Redesigning an antibody against a bacterial DUF1902 domain-containing protein

The target is a bacterial DUF1902 domain-containing protein: MGKKAEIRLDILIKKEEDYFLAHCLQFDIVTTADTLEEVRKDIINLCRAHIEFSHEHDNLDYLFSPAPKEVWAEYLAMSKKEDCDVENTSFNDSPRMNPFTAQEVYCYA

The starting antibody Fv, with heavy and light chains each numbered sequentially: VH: QVQLVESGGGVVQPGRSLRLSCASSGFTLRDFGIHWVRQPPGKGLEWVAFISFSGRKKYYSDSVKGRFTISRDNSKNTVYLQMNSLRAEDTALYYCARAIELSPRRLLIDYWGQGTLVTVSS VL: EIVLTQSPSSLSASVQDRVTITCRASQVINKQLAWFQQKPGKAPKLLIYAASNLQSGVPSRFRGSGSGTDFTLTISSLQPEDFATYYCQQGYNYRLTFGGGTKVDIK

Predicted structure:
């Protein structure tokens, strides 16, 4: 039995006035937290839950509900700026769910 | 197989306390939020409380705020509802239900437990 | 608080009838509405999520539609096993609310 296909995620992280926001572009998942460390952990956990949900309900069409075009444009623009971090991480939690990679983009102000 | 099992219900007098448990299996609890929803006998569904996957966001209906406390212990795959100062109107079948948190404006419920009955009477 | 007004509160229909149940939200909730089926003595079962997405294992005779404030659950050809109470539920914020329910009786 072959392993499930790898999912590639792009994540935009922004600092707002009082919190951090993370937006997963392929899934259109949004969450907020008080610290960068928390929001990075939180968005990964929510993406994992979404993959798990999609397998449990046999609905891959719902899995990939991409974020609006303007969010994708913002992500691309930020990924090219020199004062922004681009971080890549791989997750292979279980053979029963897709492994995934996350490219996270965050611009320090 | 996703499964939620409530326990801790019973018959109690007004003013007393009960602690309900929602034991989970077949999924990674730490990645999901949990709602408590109750149904008085012969009546409709009423939302009670929510705890986010991280445990940092907790919300209560106005009818239970200040009396009920939701908490989670991911190492035991369990969410709890501490119910204090119970009233006759709290009598209901209490369900826990798994939440999918896509955004603060996009929330889903998919799986429910079978419920645990709480009866508050003299 | 987002109030869901569900109608009718009950109905009776014959096998193979088309049944329509409506749910109106007190404010715009985009597509964040779900439909649940509950049979006596059982927990609610998810039928439709995000207004129109059919849950896996749910028969294709169930269809959800609507956006904004007005939502509809349609059963295109009612079957004997569809005897149940149906609830709409909004997921637009963490403080979920439910419609009052619609009891469907089969003649």
């Amino acid at each position: 039995m072959g392993k499930k296909a790898e999912i590639r995620l792009d994540i935009l992280i922004k600092k707002e006035e009082d919190y951090f926001l993370a937006h997963c572009l392929q899934f259109d998942i949004v969450t907020t937290a008080d610290t960068l460390e928390e929001v990075r952990k939180d968005i990964i956990n929510l993406c994992r839950a979404h993959i798990e949900f999609s397998h449990e309900h046999d609905n891959l069409d719902y899995l990939f509900s991409p974020a609006p075009k303007e969010v994708w444009a913002e992500y691309l623009a930020m990924s090219k700026k020199e004062d922004c971090d681009v971080e890549n991480t791989s997750f292979n939690d279980s053979p029963r769910m897709n492994p995934f990679t996350a490219q996270e983009v965050y611009c320090y102000a | 197989q996703v499964q939620l099992v409530e326990s801790g219900g019973g018959v109690v007098q007004p003013g007393r306390s009960l602690r309900l448990s929602c034991a989970s299996s077949g999924f990674t609890l730490r990645d999901f939020g949990i709602h408590w929803v109750r149904q008085p006998p012969g009546k409709g569904l009423e939302w009670v409380a929510f705890i986010s996957f991280s445990g940092r966001k907790k919300y209560y209906s106005d009818s239970v705020k200040g009396r009920f406390t939701i908490s989670r212990d991911n190492s035991k795959n369990t969410v709890y509802l501490q119910m204090n100062s119970l009233r006759a109107e709290d009598t209901a079948l209490y369900y826990c239900a798994r939440a999918i948190e896509l955004s603060p404006r996009r929330l889903l419920i998919d799986y429910w437990g079978q419920g645990t009955l709480v009866t508050v009477s003299s | 608080e987002i109030v869901l007004t569900q109608s009718p509160s009950s109905l009776s229909a014959s096998v193979q009838d088309r049944v329509t149940i409506t749910c109106r939200a007190s404010q715009v909730i985009n597509k964040q509405l779900a439909w649940f089926q509950q049979k006596p003595g059982k927990a609610p079962k998810l039928l439709i999520y995000a207004a129109s997405n059919l849950q896996s294992g749910v028969p294709s005779r169930f269809r959800g539609s609507g956006s904004g404030t007005d939502f509809t659950l349609t059963i295109s050809s009612l079957q004997p096993e569809d005897f149940a109470t149906y609830y709409c539920q909004q997921g637009y914020n963490y403080r979920l609310t439910f419609g009052g329910g619609t009891k469907v009786d089969i003649k």

All structures and binding outcomes here come from computational prediction, not measurement.

Q: Heavy E101 only grazes target I29 and L46. Does heavy E101A make the antibody stick better?

A: No, predicted binding is far worse, so the starting design remains the parent sequence, the one each candidate is built from and compared with. The model cannot place this candidate reliably. Such faint contacts don't explain the loss; the glutamate may support the shape of CDR-H3.

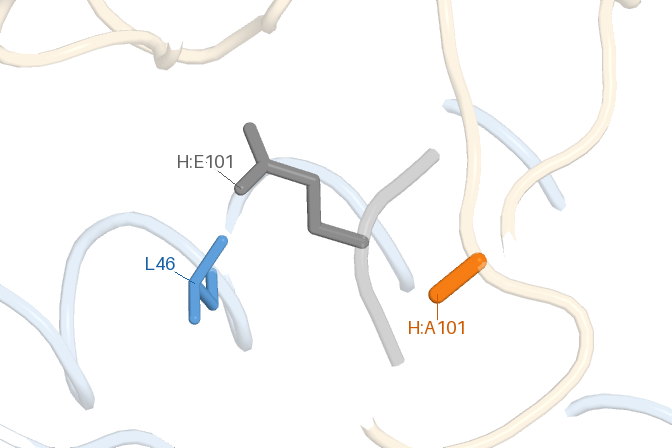
Heavy E101A overlaid on the parent's pose near target L46, with the old side chain gray, the new one orange and the target blue. In every panel, a dashed line is a polar contact in that particular model; a bond that most other predictions lack is treated as absent in the text.

Q: Heavy R98, at the base of CDR-H3, forms a salt bridge with target E56. Is heavy R98H affinity-enhancing, affinity-reducing or affinity-neutral?

A: Strongly affinity-reducing in the prediction, with no dependable pose. Histidine is shorter and mostly uncharged, so it probably cannot maintain the bridge.

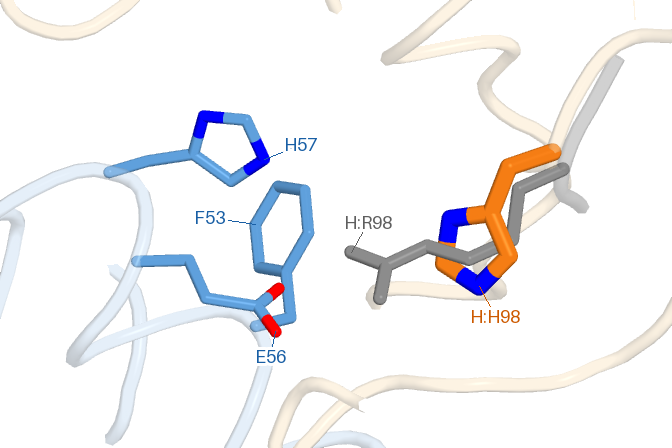
Heavy R98H overlaid on the parent's pose beside target F53, E56 and H57.

Q: In CDR-H1, heavy F27 brushes target E52 and E56, while heavy F32 rests against target A49 and E52. Does heavy F27I+F32H affect binding?

A: It seems to: predicted binding weakens. I27 makes no lasting contact, H32 keeps only A49, and heavy D31 loses its contacts, including a salt bridge to target R48. Despite gains elsewhere, the pair may unsettle this loop.

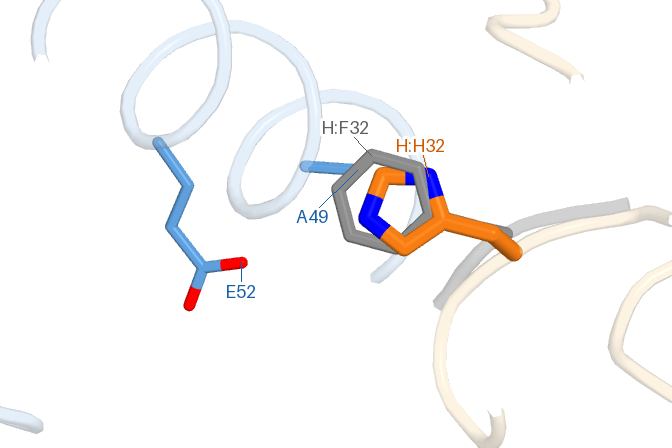
Heavy F32H with target A49 and E52.

Q: Heavy E101Y puts an aromatic ring where glutamate skims target I29 and L46. Which binds more tightly, candidate or parent?

A: The parent, by a wide predicted margin. The candidate finds no reliable pose. With both alanine and tyrosine faring badly, size alone seems an unlikely explanation.

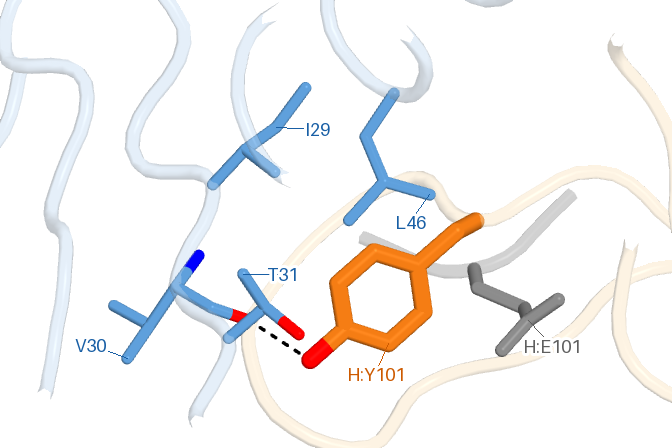
Heavy E101Y with target I29, V30, T31 and L46.

Q: Heavy F53, in CDR-H2, lies against D42, N45 and L46 on a target helix. Does heavy F53E improve binding?

A: No, modelled binding is much worse and the pose is uncertain. Glutamate likely sacrifices the ring's packing while bringing negative charge close to D42.

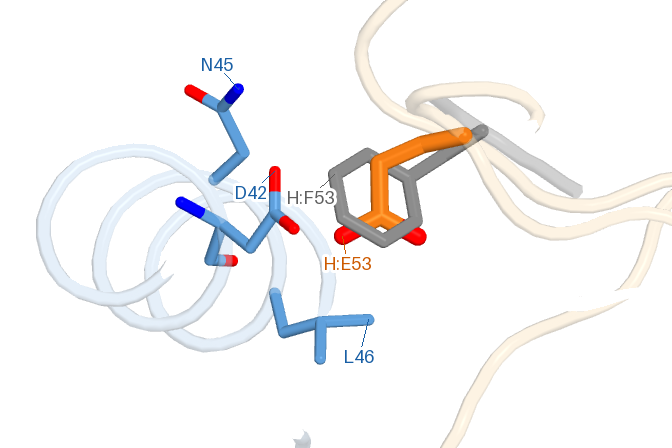
Heavy F53E with target D42, N45 and L46.

Q: Heavy E101 lightly touches target I29 and L46, and light N53, in CDR-L2, meets target Y62. How would you categorise heavy E101R + light N53G?

A: Sharply affinity-reducing, the model predicts, without a trustworthy pose. The two effects cannot be separated, though the result fits the other replacements of E101.

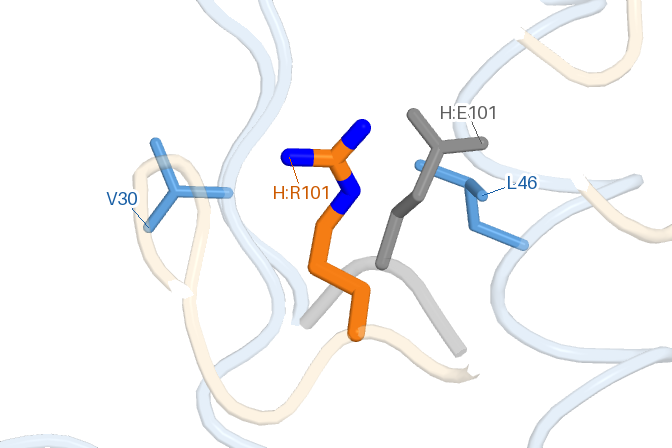
Heavy E101R overlaid on the parent's pose near target V30 and L46.

Q: Heavy R106, in CDR-H3, holds target D28 through a salt bridge and a hydrogen bond to its backbone. Light S56 sits against target H57. Does heavy R106F + light S56H change binding?

A: Apparently so: predicted binding falls steeply, and no convincing pose emerges. Phenylalanine can make neither link to D28, a plausible cause, although the histidine may contribute.

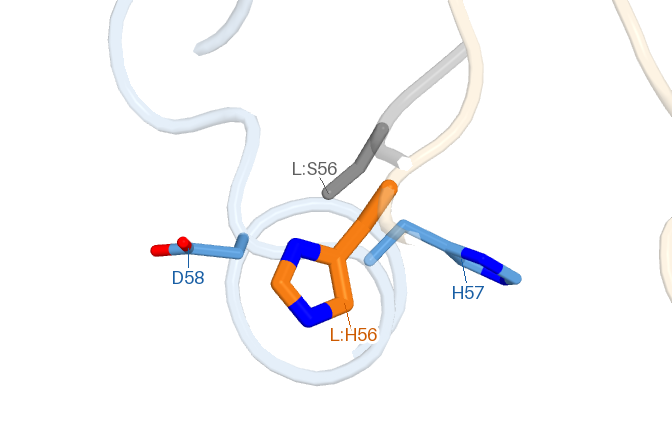
Light S56H with target H57 and D58.

Q: Heavy F32 contacts target A49 and E52, and heavy L108, in CDR-H3, contacts target F53 and Y62. Which binds more tightly, heavy F32M+L108V or the parent?

A: The parent is predicted to. M32 retains only A49, V108 retains only F53, and heavy D31 loses its bridge to target R48. Both new side chains probably cover less of the target.

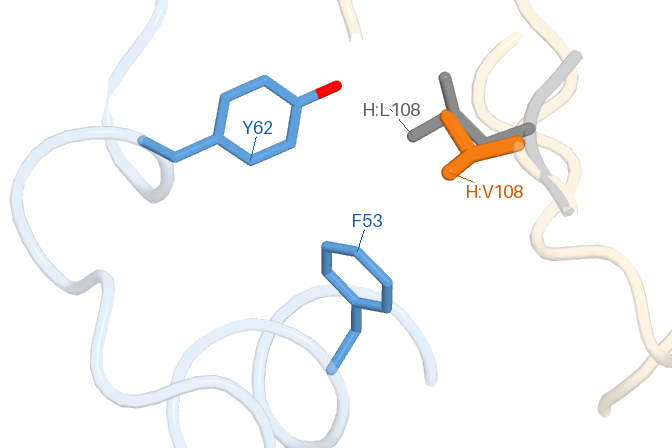
Heavy L108V with target F53 and Y62.

Q: Heavy Y111 leans on target H57. Light Y49, a framework residue, touches target F53 and Y62 and hydrogen-bonds to N59. Does heavy Y111V + light Y49S strengthen binding?

A: No, predicted binding stays roughly where it was, and the parent is kept. Neither new residue holds a contact, and heavy D31 and L102 lose some of theirs. New hydrogen bonds from heavy K57 to target T32 may compensate.

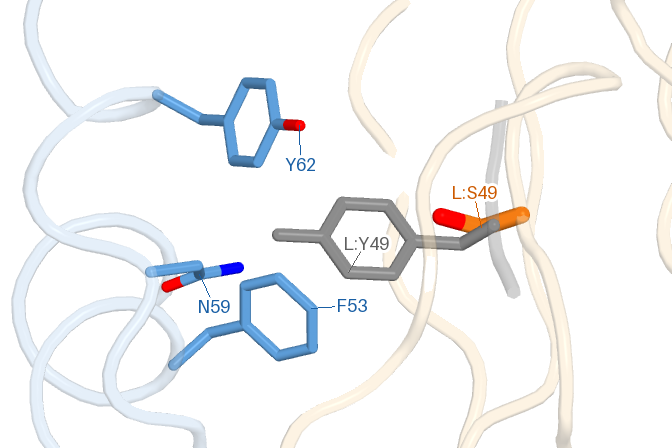
Light Y49S with target F53, N59 and Y62.

Q: Heavy R30, in CDR-H1, sits near the similarly charged target R48. Heavy R56, in CDR-H2, touches target E38 and forms a salt bridge with D42. Which category fits heavy R30E+R56Y?

A: Affinity-reducing, as computed. E30 merely brushes target N45, and Y56 has no stable contact. Losing the positive charge at this acidic patch probably outweighs any relief near R48.

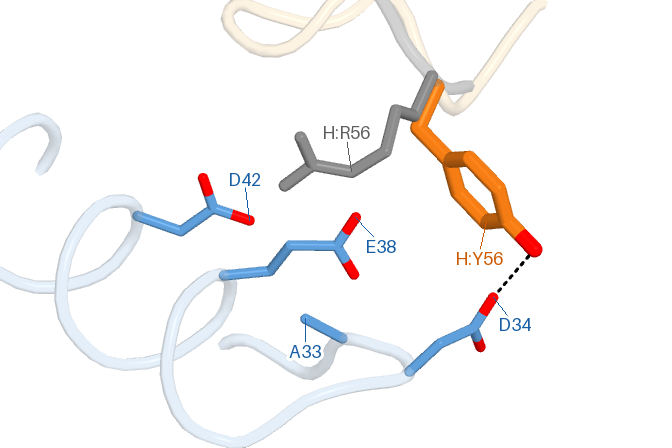
Heavy R56Y with target A33, D34, E38 and D42.

Q: Heavy L102, in CDR-H3, nestles among target I29, H50 and Y62, while its backbone hydrogen-bonds to that of V30. Does heavy L102E affect binding?

A: It seems to: predicted binding is far weaker, with no settled pose. Burying a charge in this largely nonpolar spot is likely costly.

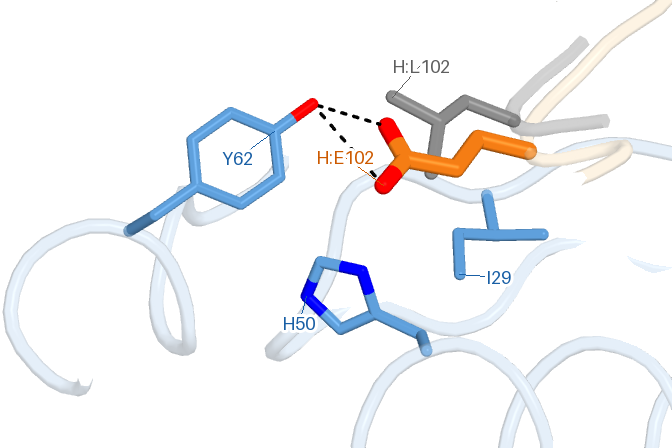
Heavy L102E with target I29, H50 and Y62.

Q: Heavy S52, in CDR-H2, makes no consistent target contact. Which binds more tightly, heavy S52R or the parent?

A: The S52R candidate, by a large predicted margin, and it becomes the parent sequence. Arginine hydrogen-bonds to T31 on a target strand, apparently spanning a gap serine cannot. Heavy R56 adds a salt bridge to target E38, heavy T28 a backbone hydrogen bond to E52, and heavy D31 packing against R48. Contacts with target H50, Y62 and H57 thin out, suggesting a small shift of the whole interface.

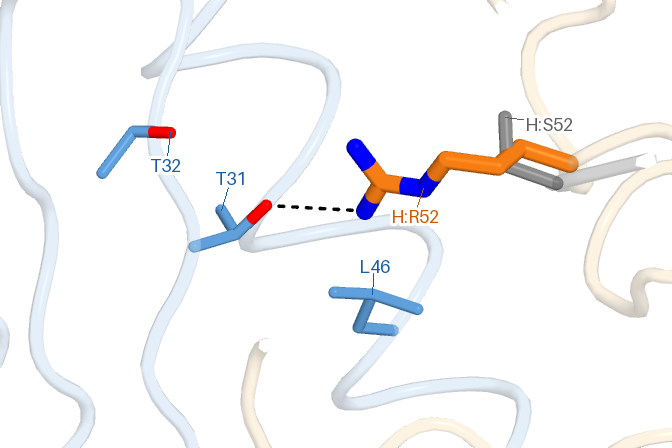
Heavy S52R with target T31, T32 and L46.

Q: Nearby, heavy S54 just reaches target D42. Does heavy S54P help the antibody stick?

A: No, binding is predicted to be much worse. Proline makes no regular contact, and heavy D31 loses target N45. Its rigid ring and missing backbone NH may distort CDR-H2.

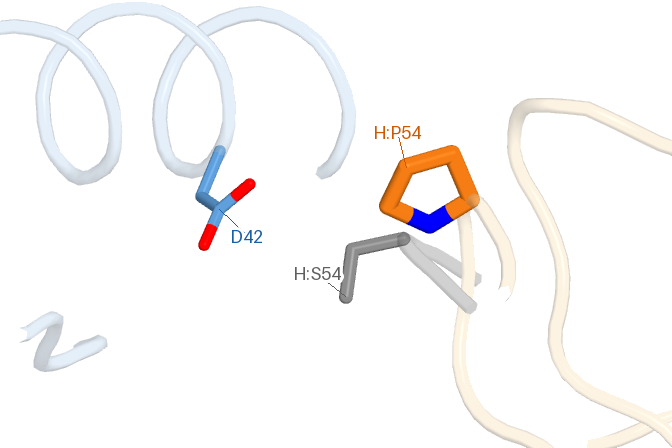
Heavy S54P with target D42.

Q: Heavy R30 now grazes target N45, and heavy S54 grazes target D42. How would you classify heavy R30K+S54N?

A: Affinity-enhancing in the model, and both replacements are carried forward. N54 hydrogen-bonds to D42, while K30 sits near the positive target R48. The new bond is the likelier benefit, though neither replacement is tested alone.

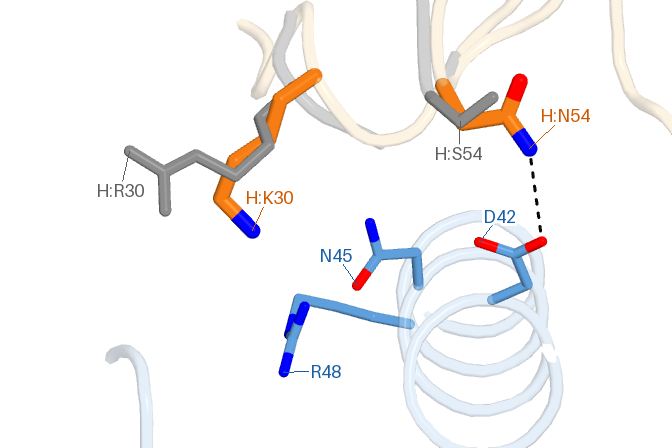
Heavy R30K+S54N with target D42, N45 and R48.

Q: Heavy D31 touches target N45, R48 and A49, pairing with R48's charge but lying near the acidic E52. Heavy I100, in CDR-H3, contacts target F53. Does heavy D31L+I100L alter binding?

A: It seems to: predicted binding improves, making this the parent sequence. L31 keeps all three packing partners, and L100 reaches both A49 and F53. Heavy L108 also engages target F53, and heavy K30 no longer crowds R48. Better nonpolar coverage and less repulsion may together outweigh the lost salt bridge.

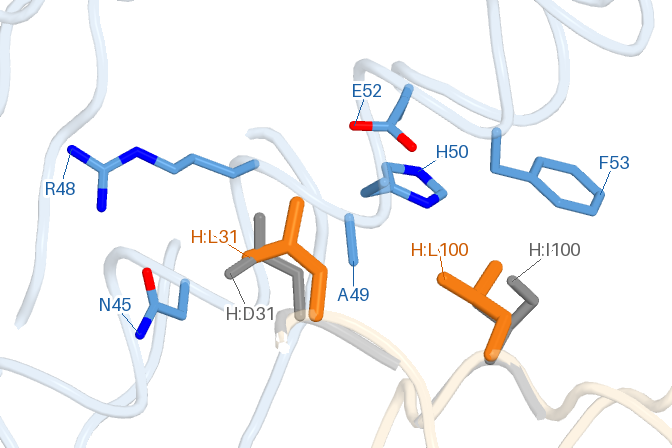
Heavy D31L+I100L with target N45, R48, A49, H50, E52 and F53.

Q: Heavy G26, in CDR-H1, skims target E56. Light Y49 hydrogen-bonds to target N59 and rests on Y62. Which binds more tightly, heavy G26L + light Y49R or the parent?

A: The prediction favors the parent. L26 holds no contact and R49 makes only glancing ones. Heavy V2 loses target E56, and heavy T28 its hydrogen bonds to E52. Since an earlier candidate tolerates losing Y49, disturbance around the glycine is a reasonable suspect, though unproven.

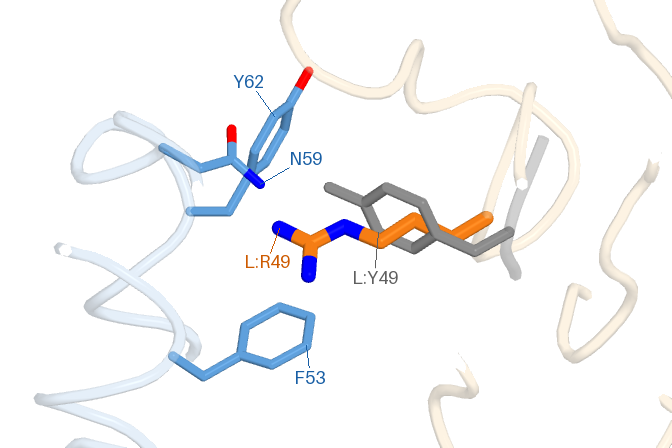
Light Y49R with target F53, N59 and Y62.

Q: Heavy L31 covers target N45, R48 and A49, and heavy L108 meets target F53. Does heavy L31N+L108P improve binding?

A: No, computed binding is far worse. N31 keeps only A49, P108 loses hold of the target, and heavy T28 drops a hydrogen bond to E52. Reduced packing and a proline constraining CDR-H3 could both contribute.

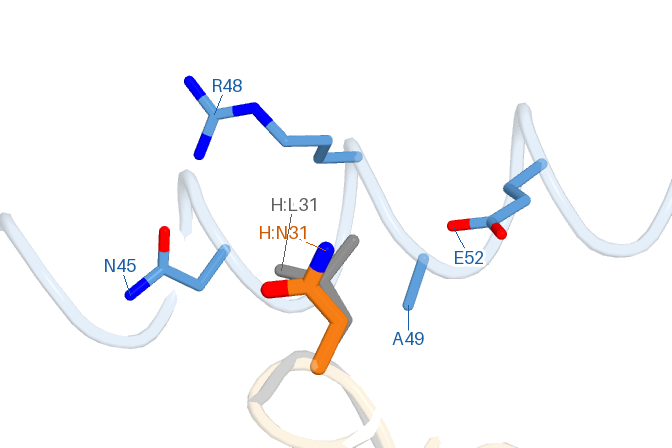
Heavy L31N with target N45, R48, A49 and E52.

Q: Heavy F53 still lies across target D42, N45 and L46. Which category fits heavy F53I?

A: Affinity-reducing, according to the prediction. Isoleucine keeps D42 and L46 but misses N45. Together with F53E, this suggests that the site prefers a broad ring as well as nonpolar character.

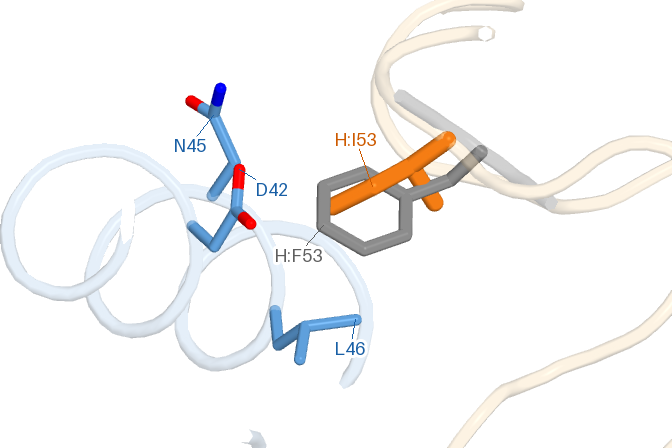
Heavy F53I with target D42, N45 and L46.

The best design carries heavy R30K+D31L+S52R+S54N+I100L. It is predicted to bind far better than the start, with a confidently modelled interface: VH: QVQLVESGGGVVQPGRSLRLSCASSGFTLKLFGIHWVRQPPGKGLEWVAFIRFNGRKKYYSDSVKGRFTISRDNSKNTVYLQMNSLRAEDTALYYCARALELSPRRLLIDYWGQGTLVTVSS VL: EIVLTQSPSSLSASVQDRVTITCRASQVINKQLAWFQQKPGKAPKLLIYAASNLQSGVPSRFRGSGSGTDFTLTISSLQPEDFATYYCQQGYNYRLTFGGGTKVDIK

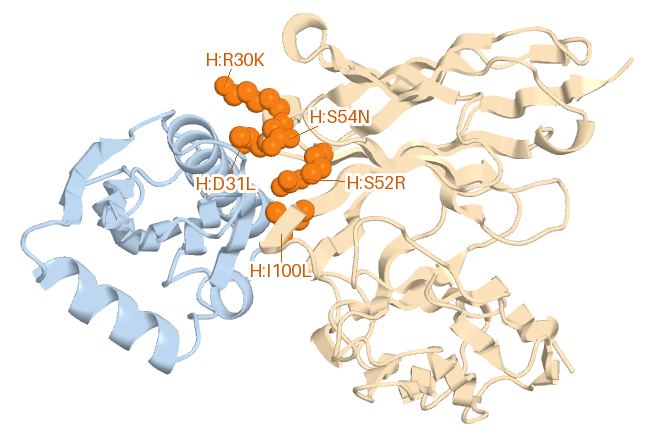
The final complex, with the target pale blue, the antibody pale orange and the replaced side chains as orange spheres.

The predictions favor nonpolar coverage of the target's helical face: leucine at heavy 31, 100 and 108 and phenylalanine at heavy 32 and 53, together spanning target D42 to F53. Heavy L102 adds packing against target I29 and H50 and a backbone bond to V30.

Around this core, they favor well-placed polar partners. Heavy R52 reaches target T31, heavy N54 bonds to D42, and arginines at heavy 56, 98 and 106 pair with target E38 and D42, E56, and D28 respectively. Heavy E101 appears worth keeping despite its sparse contacts, whereas heavy Y111 and light Y49 look more negotiable.

They disfavor acidic residues at heavy 53 or 102, proline at heavy 54, and loss of the salt-bridging arginines. Trimming heavy 31, 32 or 108 also looks risky, though that evidence comes only from paired replacements.